# Substitutions in a minibinder against a clostridial coil containing protein

The target was a coil containing protein from Clostridia.

Target sequence: MSRNEIEQKIRDLKTRLSCQESDIGDWKVAKCMEYSTLGLEAPYDFQELHEKRQAVRNEIDALEAELKIAPISEEEIA

Starting minibinder sequence: PKISKWVFDYFEEAADGKLTEGELLQNLFYLMLFMANAERRGEKEEYKLLKKLYEKHEKAYKEEFEEQ

Every structure, gain, loss and neutral result described here was computed rather than measured.

## Variant 1: F34->Q

The predicted effect of F34->Q was negative relative to the starting design, which remained the current lead. In the binder's second helix, F34 had rested against target M33, S36 and T37, whereas the glutamine variant could not be placed reliably. A flexible, polar amide was probably a poor replacement for an aromatic ring on this patch.

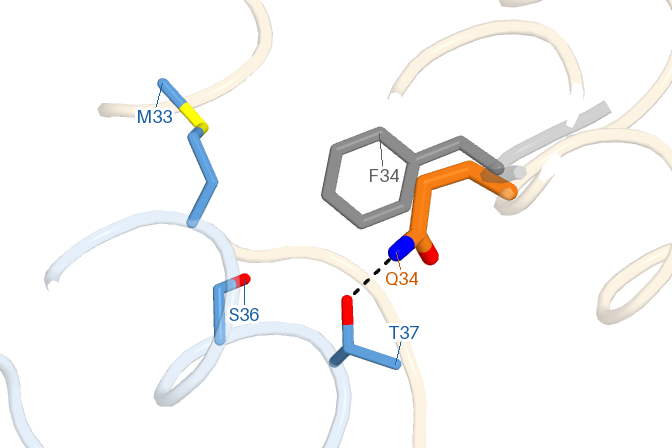
Binder substitution F34->Q beside target M33, S36 and T37, with the old side chain in gray, the new one in orange and target residues in blue. The close-ups each come from a single predicted structure, whose polar contacts are dashed; some don't hold up in repeat predictions, and the text doesn't count them.

## Variant 2: W6->L/V7->R

W6->L/V7->R, in the first helix, was predicted to diminish binding and was discarded. Binder W6 had covered target C32, M33, S36 and F46, while leucine reached F46 and Q47. Binder V7 had only grazed target M33 and S36; arginine lay against both, met F46 and hydrogen-bonded to the C32 backbone. Binder K18 also gained contact with target E64. Losing the broad indole ring may have outweighed these additions, although either substitution could have been responsible.

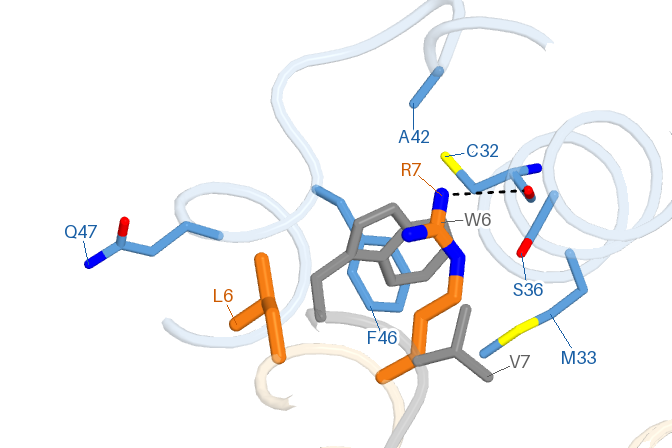
Binder substitutions W6->L/V7->R with target C32, M33, S36, A42, F46 and Q47.

## Variant 3: E23->H

E23->H had a strongly negative predicted effect and was rejected. From the binder's second helix, E23 had formed salt bridges with target R53 and R57, despite lying near the like charge of target D26. The histidine variant had no dependable bound arrangement. Being mostly uncharged, histidine presumably could not replace the attraction between a carboxylate and the arginines.

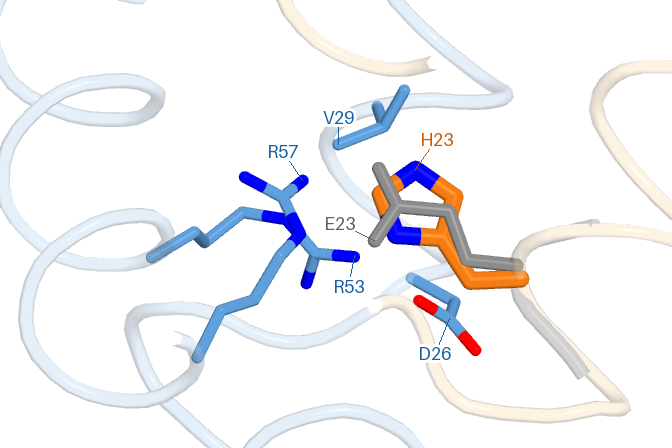
Binder substitution E23->H, overlaid on the earlier design's pose, with target D26, V29, R53 and R57.

## Variant 4: L25->E

Predicted binding was essentially unchanged by L25->E, so the current lead stood. Neither side chain at this second-helix position touched the target consistently, which may explain why a new charge was tolerated. A hydrogen bond appeared between binder Y30 and the backbone of target A30, without evident benefit.

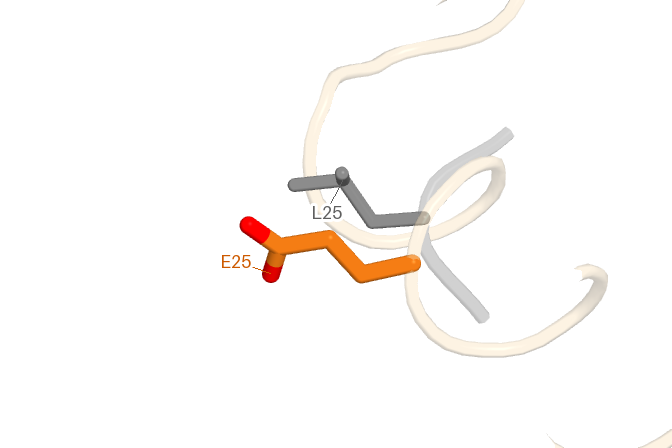
Binder substitution L25->E, with no target residue near enough to be drawn.

## Variant 5: Y10->F/L19->M

Y10->F/L19->M was predicted to diminish binding sharply, and neither substitution was kept. Binder Y10, in the first helix, had nestled against target V29, M33, F46 and H50, and binder loop residue L19 had leaned on target R57. Afterward, the binder's position was uncertain. Both substitutions were chemically conservative, yet the tyrosine hydroxyl, the branched shape of leucine or both apparently mattered.

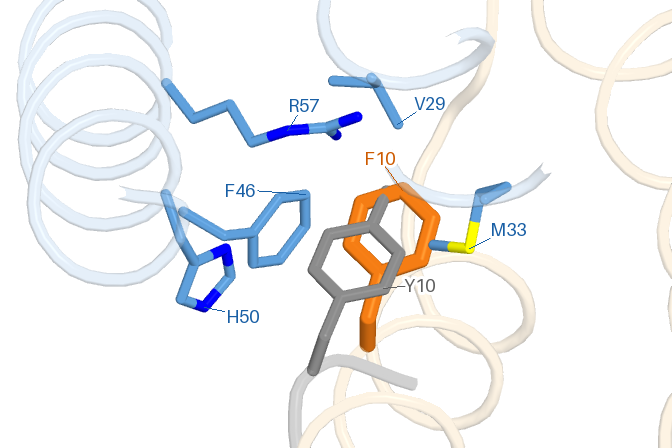
Binder substitution Y10->F with target V29, M33, F46, H50 and R57.

## Variant 6: Q26->E

For Q26->E, the predicted effect was strongly negative, and the current lead was retained. Binder Q26, in the second helix, had touched target D26 and A30 and hydrogen-bonded to the D26 backbone. Glutamate yielded no trustworthy complex. It has nearly the same shape as glutamine, but lacks the amide hydrogen-bond donor and carries a charge that target D26 probably repelled.

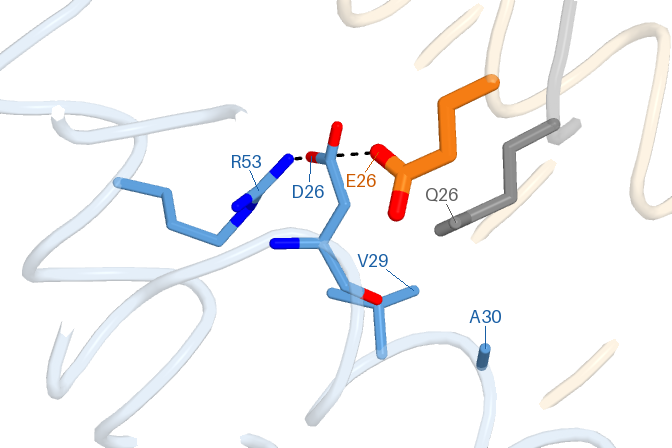
Binder substitution Q26->E with target D26, V29, A30 and R53.

## Variant 7: K18->R

K18->R was neutral in the prediction and was not adopted. The lysine in this binder loop had scarcely reached target D61, whereas arginine formed a salt bridge with it. Ion pairs at a protein surface often add little because water already solvates both charges well, and that may have applied here.

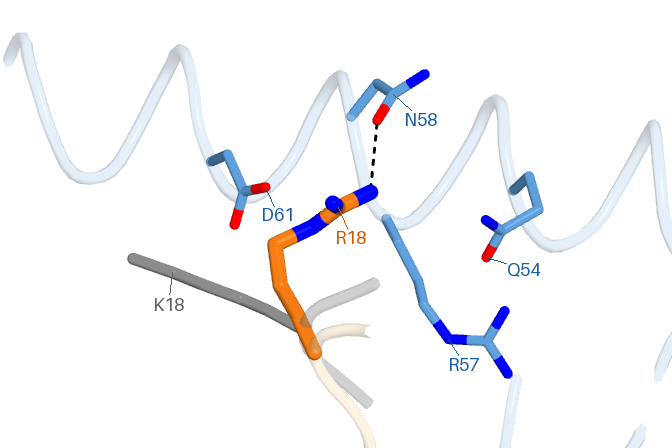
Binder substitution K18->R with target Q54, R57, N58 and D61.

## Variant 8: E23->S

E23->S was predicted to diminish binding, so glutamate stayed. Serine replaced the unfavorable charge pairing near target D26 with a hydrogen bond, but gave up the salt bridges to target R53 and R57. Binder P1 also lost contact with target G39. As with histidine, the result suggested that attraction to the arginines was worth more than relief from the aspartate.

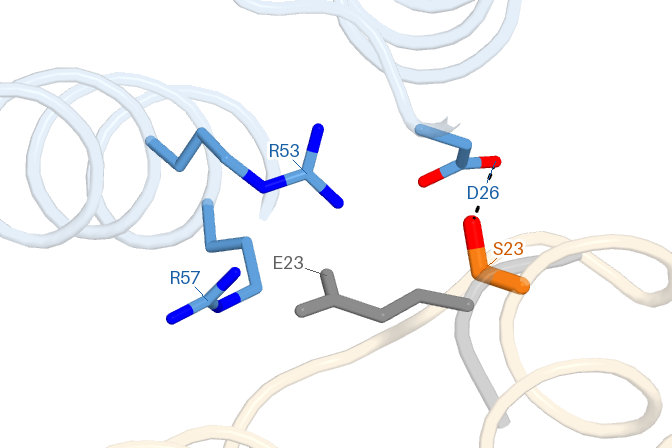
Binder substitution E23->S with target D26, R53 and R57.

## Variant 9: E43->D

E43->D made no appreciable difference to predicted binding and was set aside. It shortened a binder loop side chain while preserving its charge, and neither version made lasting contact with the target.

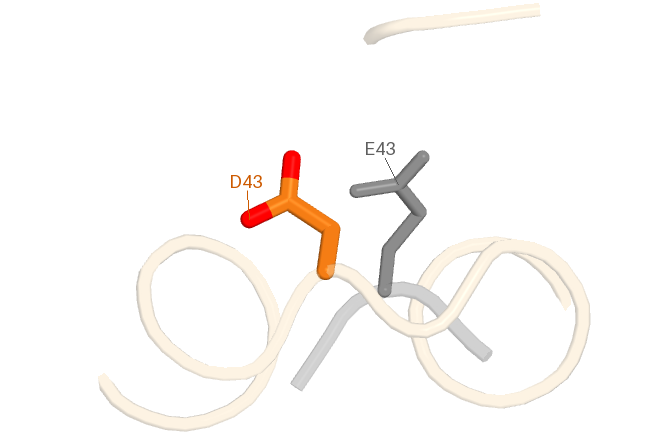
Binder substitution E43->D, with no target residue within drawing distance.

## Variant 10: V7->K

The predicted effect of V7->K was negative, and valine was retained. Where binder V7 had just brushed target M33 and S36, lysine lay against both and hydrogen-bonded to S36. These added contacts did not explain the decline. One possibility, also consistent with the earlier arginine variant, was the cost of partly burying a charge beside target M33.

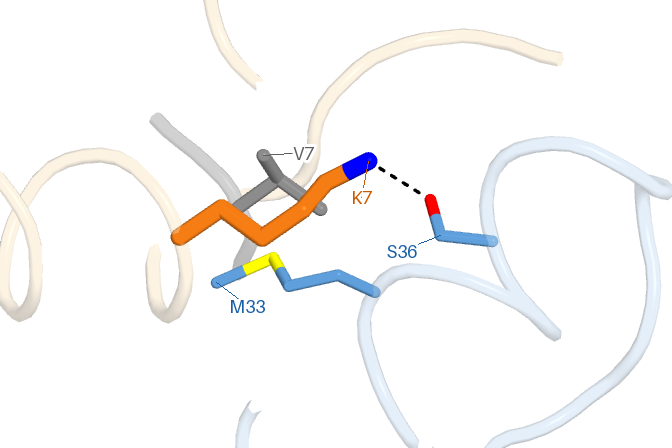
Binder substitution V7->K with target M33 and S36.

## Variant 11: P1->L

P1->L had a neutral predicted effect and was not carried forward. At the binder's amino terminus, leucine touched target G39 as proline had, while binder W6 lost its contact with target S36. Neither the proline ring nor that particular contact appeared critical.

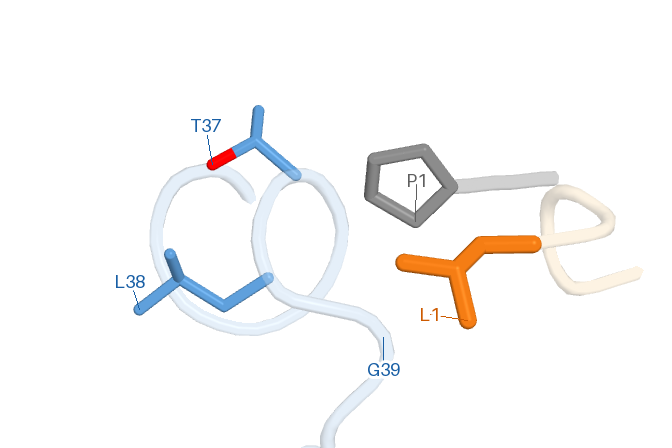
Binder substitution P1->L with target T37, L38 and G39.

## Variant 12: Q26->I/L33->I

Q26->I/L33->I was predicted to boost binding, and this variant became the current lead. Binder I26 kept the contacts with target D26 and A30 but lost glutamine's backbone hydrogen bond. Farther along the second helix, binder I33 met target T37, where leucine had made no regular contact. Better nonpolar packing at either position could have produced the gain. The hydrogen bond was dispensable in this combination, suggesting that the earlier glutamate at position 26 had suffered mainly from its charge.

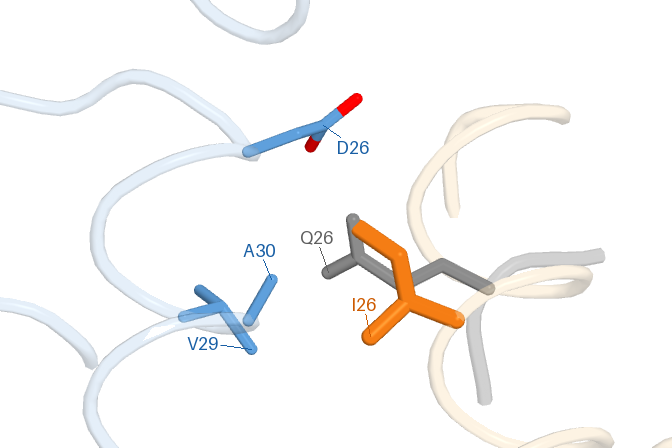
Binder substitution Q26->I with target D26, V29 and A30.

## Variant 13: P1->Y/Y10->L

With P1->Y/Y10->L, the predicted effect was strongly negative, and the pair was dropped. In the current lead, binder Y10 had contacted target M33, F46 and H50; the variant could not be positioned with confidence. Position 1 had tolerated leucine, and both variants lacking Y10 fared very poorly, so losing that tyrosine was the likelier cause. It was not changed alone in either case, however.

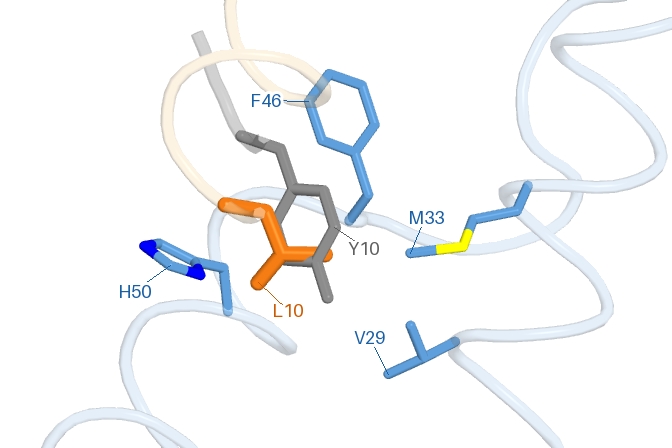
Binder substitution Y10->L with target V29, M33, F46 and H50.

## Variant 14: T20->L/N37->R

T20->L/N37->R had a positive predicted effect, and both substitutions entered the current lead. Binder loop residue T20 had touched target L17 and hydrogen-bonded to target D26. Leucine gave up that bond and lay against target K14 and L17, whose hydrocarbon portions plausibly suited it. In the second helix, binder N37 had lacked a steady partner, but the longer arginine donated a hydrogen bond to the target T37 backbone. Binder Y30 also gained one to the target A30 backbone. The contributions of the two substitutions could not be separated.

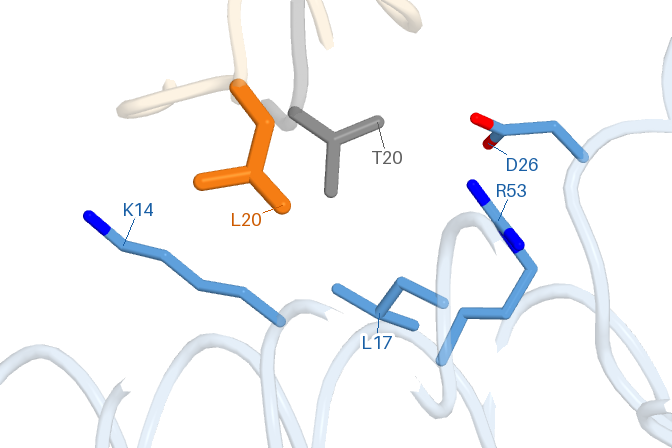
Binder substitution T20->L with target K14, L17, D26 and R53.

## Variant 15: E23->S

Made again in the current lead, E23->S was predicted to diminish binding greatly and was rejected. Binder E23 had still bridged target R53 and R57 and had also rested along R57. With serine, no reliable binding arrangement emerged. The penalty was larger than in the starting design, perhaps because the surrounding interface now relied more on these salt bridges for alignment.

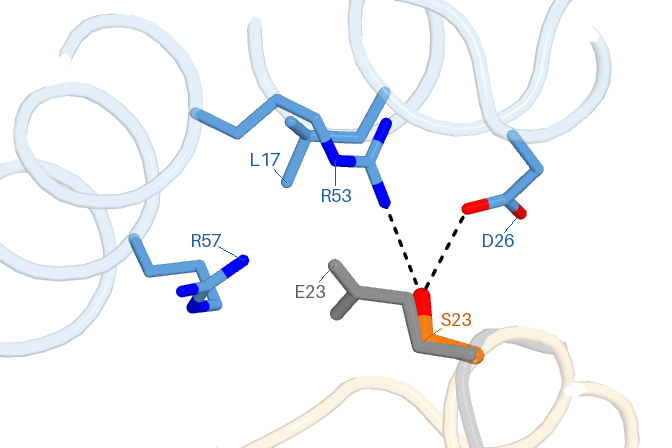
Binder substitution E23->S with target L17, D26, R53 and R57.

## Variant 16: G17->T

G17->T was predicted to boost binding and was kept. The glycine in this binder loop had made no persistent contact, and threonine only skimmed target Q54 and R57. Elsewhere, binder V7 settled against target M33. Such modest contacts did not fully explain the gain; threonine may have helped by restricting a flexible loop.

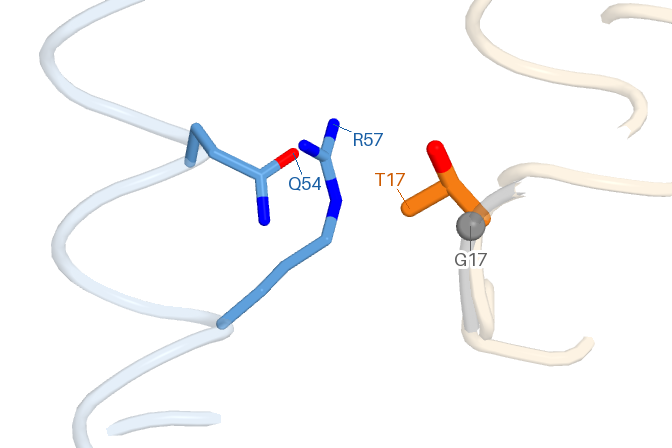
Binder substitution G17->T with target Q54 and R57.

## G17->T/T20->L/Q26->I/L33->I/N37->R together

The best design overall carried these five substitutions. Its predicted binding was far better than that of the starting design, and its interface was modelled with confidence.

Final sequence: PKISKWVFDYFEEAADTKLLEGELLINLFYLMIFMARAERRGEKEEYKLLKKLYEKHEKAYKEEFEEQ

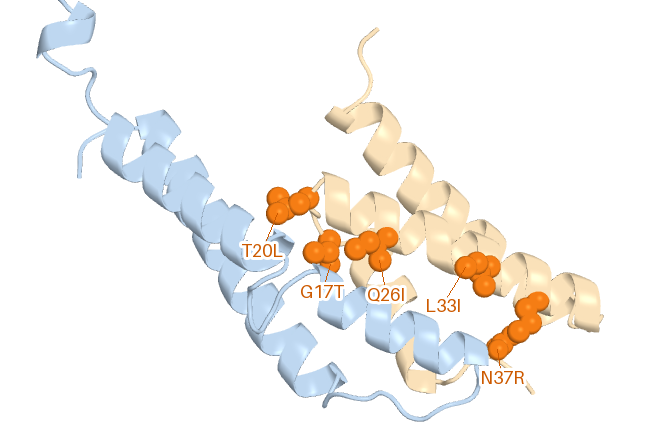
The whole final complex, with the target in pale blue, the binder in pale orange and side chains that differ from the start as orange spheres.

## What the predictions favored against this target

The predictions favored aromatic side chains on the target surface around M33, T37 and F46. In the final model, binder W6 met target C32 and F46, binder Y10 met target M33, F46 and H50, and binder V7 and F11 both touched target M33. Binder Y30 spanned target A30, M33, E34 and T37, while binder F34 covered target S36 and T37.

The clearest polar preference was for glutamate at binder position 23, paired with target R53 and R57. Binder E13 added a hydrogen bond to target H50, and binder K18 a salt bridge to target E64. Threonine was favored over glycine at binder position 17. Branched nonpolar residues appeared to suit binder positions 20, 26 and 33, against target K14 and L17, D26, and T37, respectively, although each arrived in a paired substitution. So did binder R37, whose hydrogen bond was not among the final model's contacts.

The predictions argued against removing the binder's acid at position 23, adding one at 26, placing a positive charge at 7 or exchanging the ring at 34 for an amide. Paired substitutions suggested, less directly, preserving binder W6 and Y10. Extra polar contacts alone did not assure a gain: the favored designs kept the aromatic patch and the glutamate salt bridges intact and added packing around them.